Engineer: The surface this nanobody covers is a mostly helical patch, edged by loops, on a Colicin D immunity protein domain-containing protein from Rhodococcus.

Target: MSAIGRAAEQALIFIPTIEAFVDGRNNADVFEKAYLRLVKRTPGILEREVSEIVNGLFGDVDAYVAEDRLRGDDDLDAGQLLTCATAALVKLRQLSRDG

Starting binder: AVQLQASGGGFVQPGGSLRLSCAASGFTFSSYAMGWFRQAPGKEREFVSAIMKKLGFTYYADSVKGRFTISRDNSKNTVYLQMNSLRAEDTATYYCARLRLGFGGSPLDPSTASVWGQGTQVTVSS

Predicted structure:
Amino acid sequence: MSAIGRAAEQALIFIPTIEAFVDGRNNADVFEKAYLRLVKRTPGILEREVSEIVNGLFGDVDAYVAEDRLRGDDDLDAGQLLTCATAALVKLRQLSRDG
Amino acid sequence: AVQLQASGGGFVQPGGSLRLSCAASGFTFSSYAMGWFRQAPGKEREFVSAIMKKLGFTYYADSVKGRFTISRDNSKNTVYLQMNSLRAEDTATYYCARLRLGFGGSPLDPSTASVWGQGTQVTVSS
Repeated sequence: MSAIGRAAEQALIFIPTIEAFVDGRNNADVFEKAYLRLVKRTPGILEREVSEIVNGLFGDVDAYVAEDRLRGDDDLDAGQLLTCATAALVKLRQLSRDG
Repeated sequence: AVQLQASGGGFVQPGGSLRLSCAASGFTFSSYAMGWFRQAPGKEREFVSAIMKKLGFTYYADSVKGRFTISRDNSKNTVYLQMNSLRAEDTATYYCARLRLGFGGSPLDPSTASVWGQGTQVTVSS
């Protein structure tokens, strides 16, 4: 299987969890837990194009703080996390189609 | 003032071990992901390892996987790098960094460092 085909298959691993948040089926707190668990459970080496997106979104989730009074200047709120997740979803969908 | 003070470098023979420490001050340490980077003379600064604030999730460069272990102690505002099975190619100045993640910033990318420590020298030689 080609690197492009592997990247497309790998993108499909992450899309459902991100879609649920972007579509409003899960809130930010549910998404946070689901995404962190998904990344921890996904074995092996991701193709570079997928890993860049996945690690970037992992960083966004790590920066997310639900409670306003605990959120610092460098932290994300739920709306900012949604913006990041939407951008990641677009990129992953493109990779899944290129395969 | 935000400061990172790296220490624990030195001279060691191939196969030896060192433990680097990075003491942080001037910010809420537990609220940030932290990383280690290194720079050999004439080379660009490269990623070594990172530790997230959530779940203690860690990243390692392929060249150090299985030999280096990053950890953090939020009660001491300190991040550590345990380096085992050291090789000549590990010779470099090691820098700790506070990472500013979010908006797609990767923990593996030196451009996410918002604060750099001054570095500590590690020299691996027979």

Each mutation goes into the baseline, the best binder so far. Numbering is sequential along each chain, with no antibody scheme. How do the two meet?

Analyst: Every structure and outcome here is a computed prediction, plausible but untested by experiment. The binder's CDR2 loop gathers around target Asp62 and extends to target Glu32, Leu36 and Lys40. CDR3 lies across target Gly59 and Asp60, while binder Tyr32 in CDR1 hydrogen-bonds to target Asp74.

Engineer: What is the expected outcome of Gly105 to Arg?

Analyst: Improved binding is predicted, so this mutant becomes the baseline. Either residue only grazes the target from CDR3, though binder Leu101 gains contact with target Asp62. A positive charge near target Asp60 may suit this acidic surface, but no salt bridge appears.

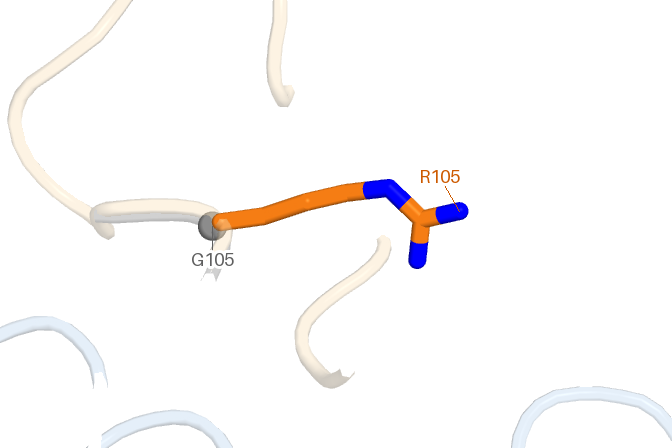
Gly105 to Arg, old in gray and new in orange; target residues are blue in close-ups, but none is near enough here. Throughout, dashed lines are the polar contacts of just the one model drawn; a bond that most other predictions lack is treated as absent in the text.

Engineer: I only have budget for improvements. Does Lys54 to Ala qualify?

Analyst: It doesn't; predicted binding falls sharply. This CDR2 lysine forms a salt bridge with target Glu32, rests against target Leu36 and Asp62, and hydrogen-bonds to the target backbone at Val61 and Tyr64. Alanine keeps only the bond from its own backbone to Asp62. Binder Tyr32 and Lys53 also lose their links to target Asp74 and Asp75. Lysine's reach and charge probably both matter.

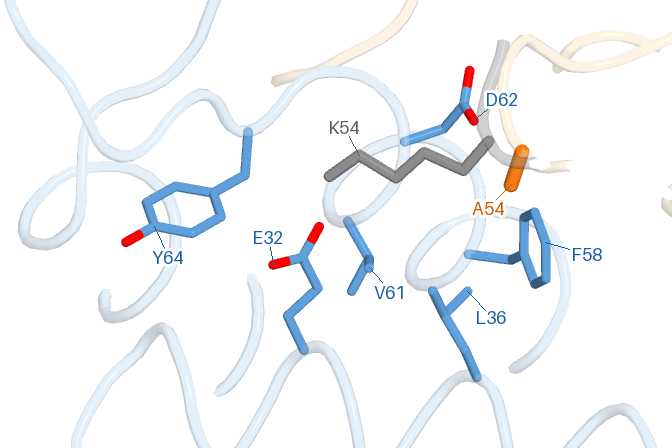
Lys54 to Ala, with target Glu32, Leu36, Val61, Asp62 and Tyr64.

Engineer: True or false: the Ser106 to Asn mutant and the baseline bind about equally?

Analyst: True, as modelled, so serine stays. It has no steady target contact from its place in CDR3, and asparagine merely brushes target Glu52 and Asn55, apparently too lightly to matter.

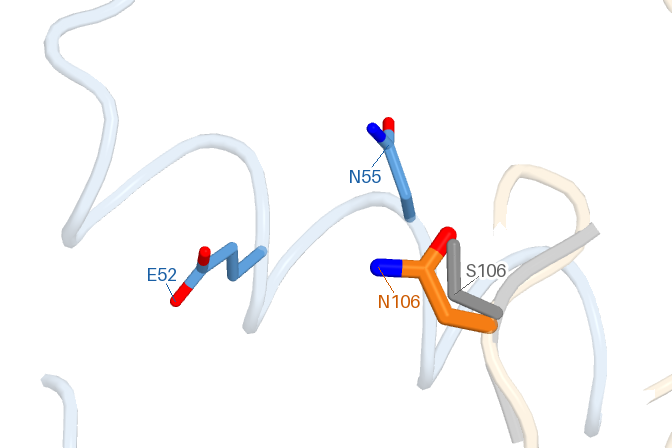
Ser106 to Asn, with target Glu52 and Asn55.

Engineer: What would you expect Gly104 to Phe to do to binding, if anything?

Analyst: I expect it to weaken binding greatly. This CDR3 position keeps its backbone hydrogen bond to target Asp60, and the ring adds contact with target Cys84 and Ala87. However, binder Tyr32 leaves target Asp74, and binder Tyr59 loses its hydrogen bond to target Asn55. Making room for the ring may shift the binder.

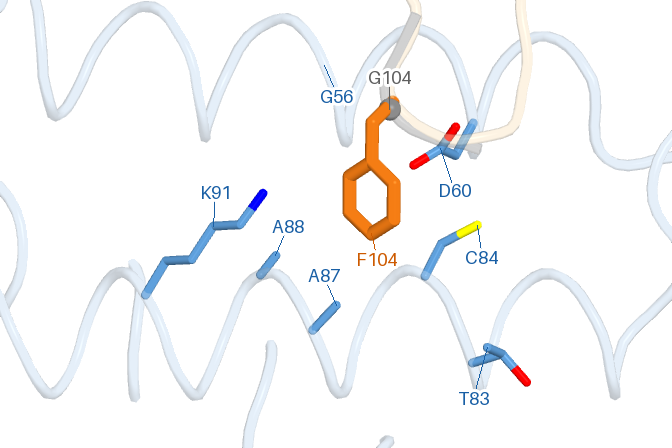
Gly104 to Phe, with target Asp60, Cys84 and Ala87.

Engineer: What outcome is expected for Leu101 to Asp?

Analyst: Much weaker predicted binding. Both residues sit in CDR3 against target Gly59 and Asp62, but aspartate brings its negative charge close to that of Asp62, probably causing repulsion. Binder residues 102 and 103 gain contacts, while binder Tyr32 loses target Asp74 and binder Lys53 loses its bond to the Asp62 backbone.

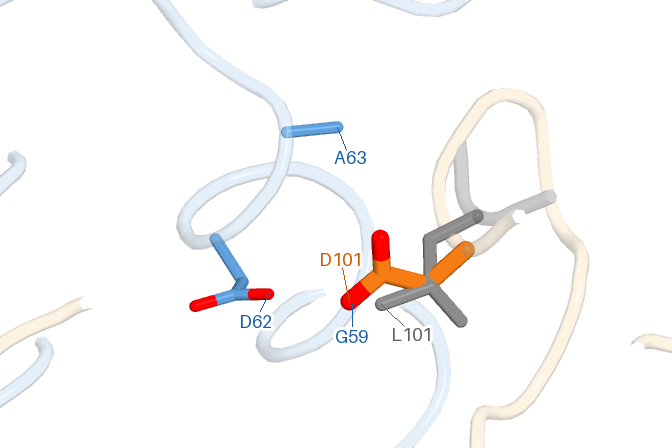
Leu101 to Asp, with target Gly59, Asp62 and Ala63.

Engineer: Does Ser106 to Asp qualify as an improvement?

Analyst: It doesn't; predicted binding is flat, and the baseline stands. Where serine has no lasting partner, aspartate only skims target Glu52 and Asn55. A negative charge seems tolerable at this loosely engaged position.

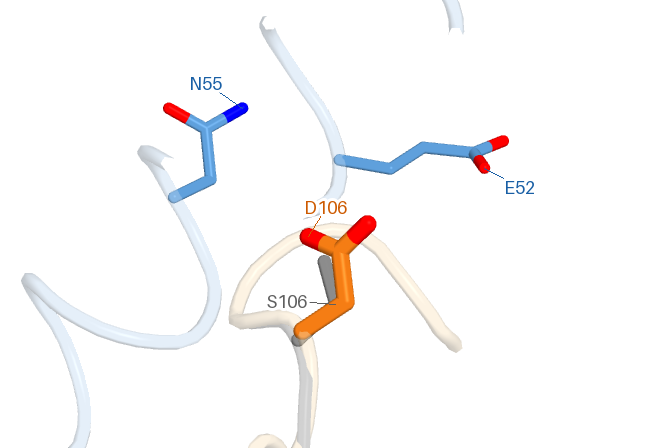
Ser106 to Asp, with target Glu52 and Asn55.

Engineer: Suppose I claim Phe103 to Gly leaves binding about the same. True or false?

Analyst: False; the mutant is predicted to bind better and becomes the baseline, retaining Arg105. Glycine gives up the ring's contacts with target Leu76 and Gln80 but keeps the backbone hydrogen bond to target Asp60. The contacts alone don't explain the gain. Perhaps CDR3 settles more easily with a flexible residue here.

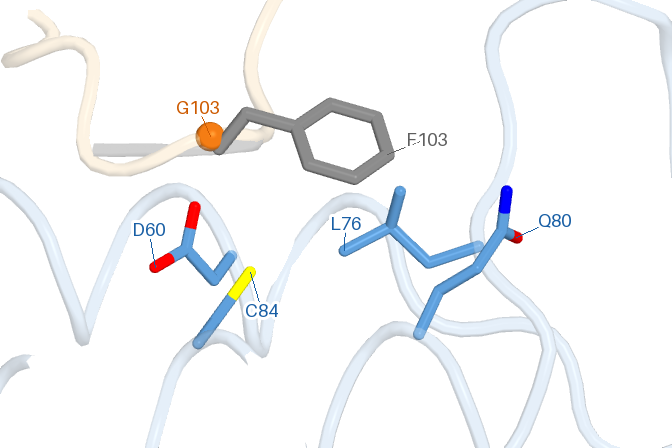
Phe103 to Gly, with target Asp60, Leu76, Gln80 and Cys84.

Engineer: On this baseline, what would Ser106 to Asn do to binding?

Analyst: Probably nothing, by the prediction, so it isn't kept. Serine now lightly touches target Asn55 and Gly56, and asparagine adds only a glancing contact with target Glu52.

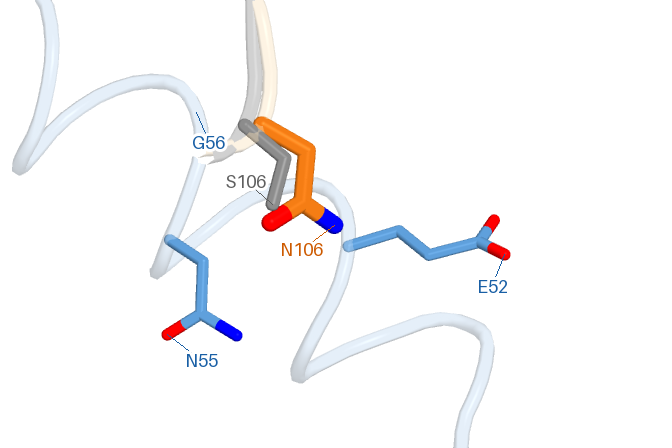
Ser106 to Asn, with target Glu52, Asn55 and Gly56.

Engineer: What should I expect from Lys53 to Tyr?

Analyst: Greatly diminished binding is predicted. This CDR2 lysine hydrogen-bonds with target Asp62 and forms a salt bridge with target Asp75. Tyrosine cannot be placed reliably, so its contacts are unknown, but a neutral ring could not replace that charge pair.

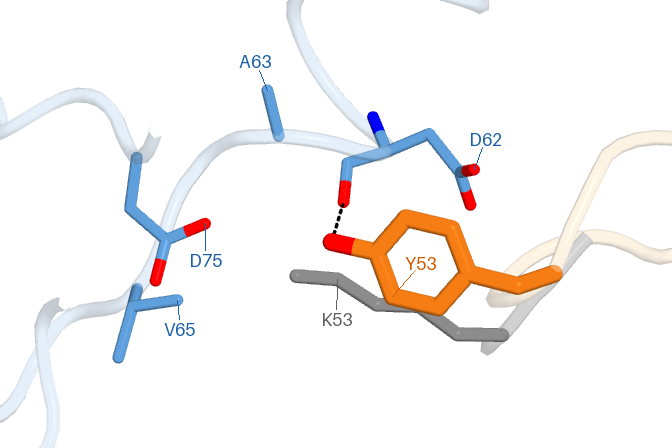
Lys53 to Tyr, with target Asp62, Ala63, Val65 and Asp75.

Engineer: If I pay only for better binding, does Gly102 to Lys qualify?

Analyst: No; computed binding drops steeply. This CDR3 glycine lies lightly over target Gly59, Asp60, Ala63 and Leu76. Lysine reaches target Asp74 and Leu76 and hydrogen-bonds to the backbone of target Asp73, but binder Leu101 comes off target Asp62. The long side chain may disturb the loop, even though its charge complements the surface.

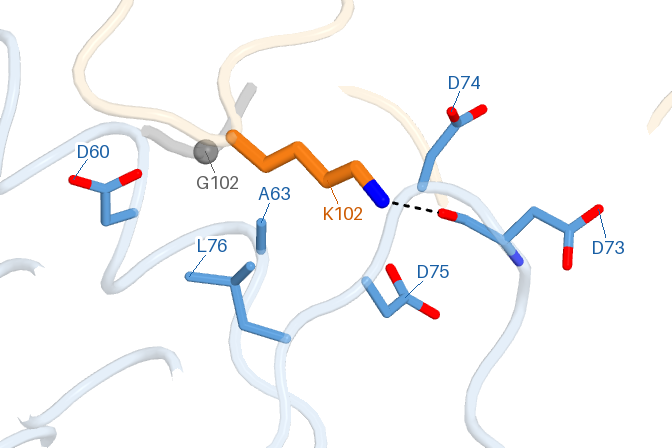
Gly102 to Lys, with target Asp73, Asp74 and Leu76.

Engineer: True or false: Ser106 to Gln binds about as well as the baseline?

Analyst: False; it is predicted to bind far worse. Serine's faint contacts with target Asn55 and Gly56 give way to glutamine pressing on target Glu52, and binder Tyr32 loses target Asp74. Being longer than asparagine or aspartate, glutamine may reach far enough to nudge the binder out of position.

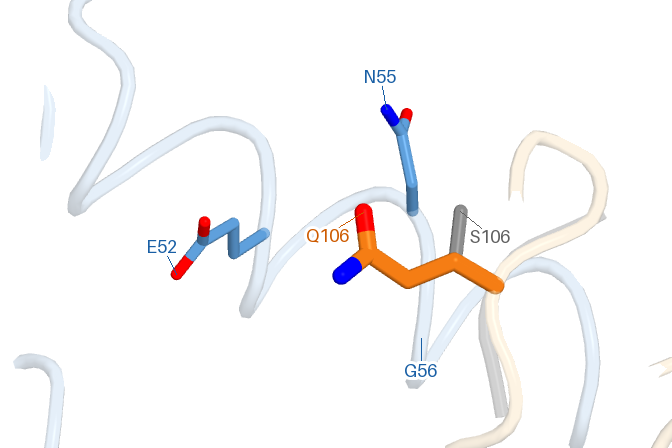
Ser106 to Gln, with target Glu52, Asn55 and Gly56.

Engineer: How, if at all, would Met52 to Trp change binding strength?

Analyst: It is expected to weaken it severely. Methionine in CDR2 nestles against target Phe58 and Asp62. Tryptophan's placement is uncertain, so I can only infer that its rigid rings fit poorly where a flexible chain sits.

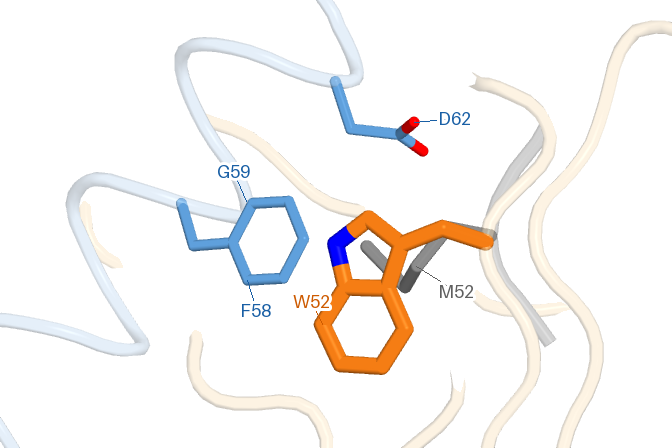
Met52 to Trp, with target Phe58, Gly59 and Asp62.

Engineer: What is the likely outcome of Gly103 to Leu?

Analyst: Far weaker modelled binding. Leucine keeps the backbone bond to target Asp60 and adds contact with target Leu76, while binder Tyr32 parts from target Asp74. Both leucine and phenylalanine touch Leu76 and fare worse than glycine, suggesting that bulk here costs more than the contact returns.

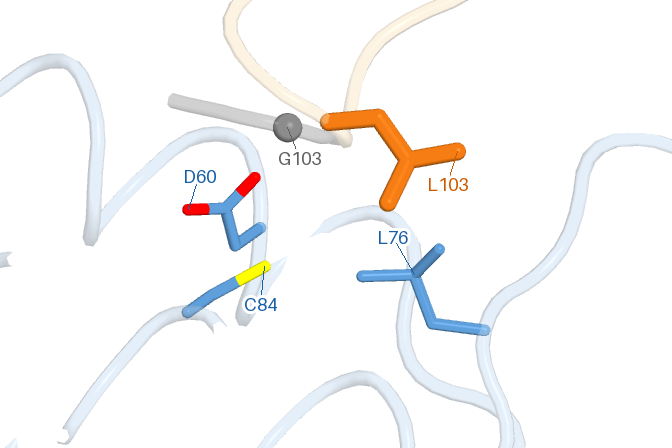
Gly103 to Leu, with target Asp60, Leu76 and Cys84.

Engineer: Does Phe57 to Leu make the cut for improved binding?

Analyst: It doesn't; predicted binding goes down. Both residues meet target Lys40 and Phe58 from CDR2, but leucine trades target Val39 for Leu36, and binder Tyr32 no longer rests against target Asp74. The broad aromatic ring may cover this patch better.

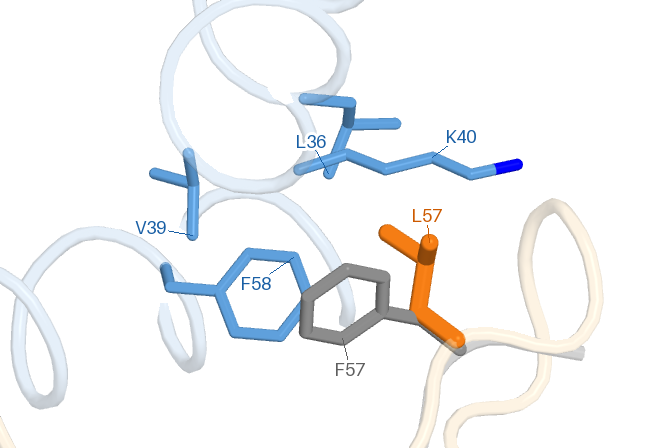
Phe57 to Leu, with target Leu36, Val39, Lys40 and Phe58.

Engineer: My claim is that Gly104 to Ser matches the baseline. True or false?

Analyst: False; the mutant is predicted to bind worse. Serine retains the backbone hydrogen bond to target Asp60 and adds one from its side chain, so the contacts don't account for the loss. Since phenylalanine also does poorly here, the loop may need glycine's small size or backbone freedom.

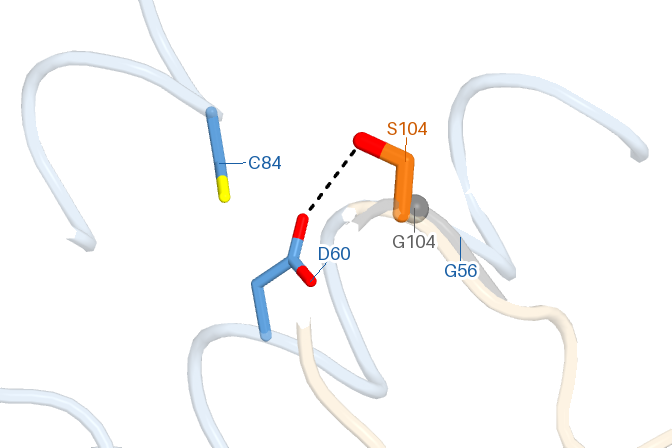
Gly104 to Ser, with target Gly56, Asp60 and Cys84.

Engineer: What would you expect Leu101 to Tyr to do?

Analyst: Weaken binding greatly, according to the prediction. Tyrosine keeps leucine's contacts with target Gly59 and Asp62 and adds a hydrogen bond to the latter, but binder Tyr32 loses target Asp74. Together with the aspartate mutant, this suggests that a moderately sized, nonpolar side chain fits best.

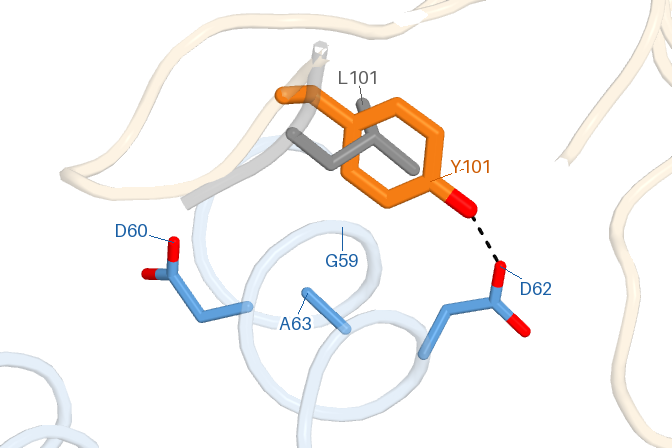
Leu101 to Tyr, with target Gly59, Asp60, Asp62 and Ala63.

Engineer: What is the expected result of Leu55 to Asp?

Analyst: Stronger predicted binding, so it joins Arg105 and Gly103 in the baseline. This CDR2 position exchanges hydrophobic contact with target Leu36 for a salt bridge with target Lys40. Binder Lys54 also loses Leu36, and binder Phe57 loses target Val39, but the new charge pair appears to outweigh those losses.

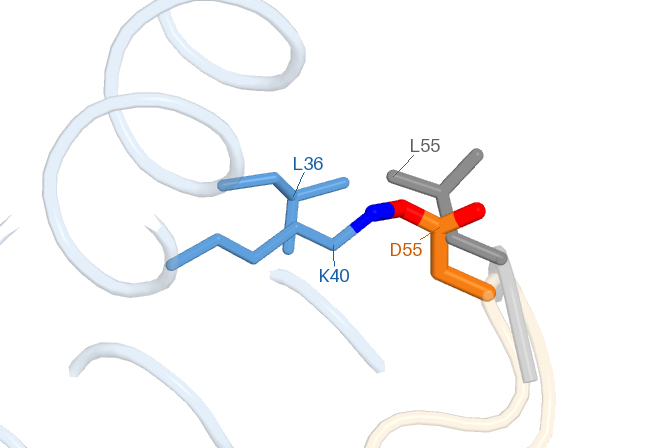
Leu55 to Asp, with target Leu36 and Lys40.

Engineer: On my improvements-only budget, does Arg105 to Tyr qualify?

Analyst: It doesn't; modelled binding declines. Arginine skims target Gly56, Gly59 and Asp60, whereas tyrosine grazes only Gly56. Arginine's advantage over both glycine and tyrosine may come from longer-range attraction to the acidic surface.

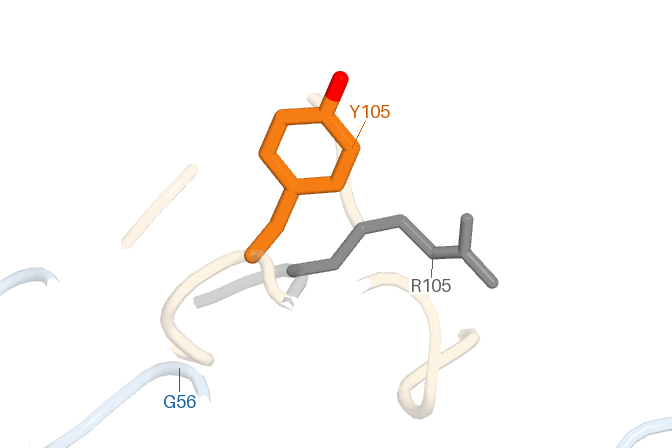
Arg105 to Tyr, with target Gly56.

Engineer: True or false: Ser106 to Asn and the present baseline bind about equally?

Analyst: True; they are predicted to be about equal, and serine remains. Both residues brush target Asn55 and Gly56, and asparagine's extra touch on target Glu52 brings no evident benefit.

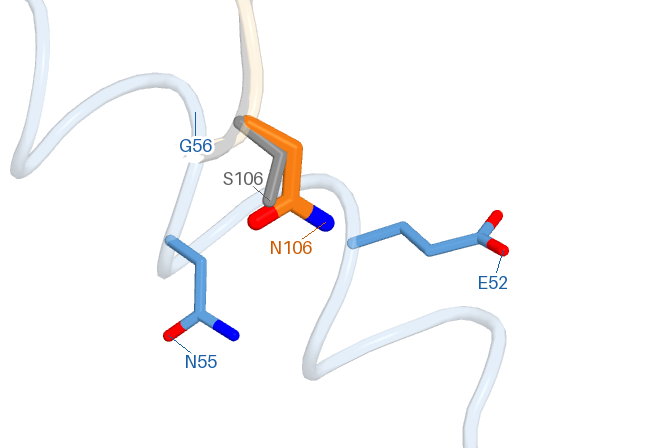
Ser106 to Asn, with target Glu52, Asn55 and Gly56.

Engineer: Which design is best overall?

Analyst: The one combining Leu55 to Asp, Phe103 to Gly and Gly105 to Arg. It is predicted to bind far better than the starting binder, and its interface is modelled with confidence.

Final binder: AVQLQASGGGFVQPGGSLRLSCAASGFTFSSYAMGWFRQAPGKEREFVSAIMKKDGFTYYADSVKGRFTISRDNSKNTVYLQMNSLRAEDTATYYCARLRLGGGRSPLDPSTASVWGQGTQVTVSS

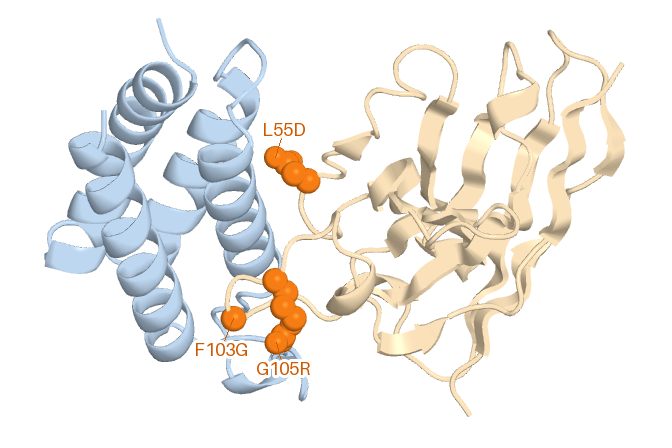
The final complex, with the target pale blue, the binder pale orange and side chains that differ from the start as orange spheres.

Engineer: So what does this target want from a binder?

Analyst: In CDR2, the predictions favor matched charges: binder Lys53 with target Asp75, binder Lys54 with target Glu32, and binder Asp55 with target Lys40. Beside them, the binder's flexible Met52 and aromatic Phe57 cover target Phe58.

In CDR3, they favor nonpolar Leu101, positive Arg105, and glycines at 102 to 104, with the backbone of 103 and 104 bonding to target Asp60. Binder position 106 accepts serine, asparagine or aspartate, but not glutamine.

They argue against bulk in that glycine stretch, large rings at binder positions 52, 53 and 101, and a negative charge at 101, beside target Asp62. They also favor preserving binder Tyr32's hold on target Asp74, since several mutants that gain a local contact lose this one and are predicted to bind much worse.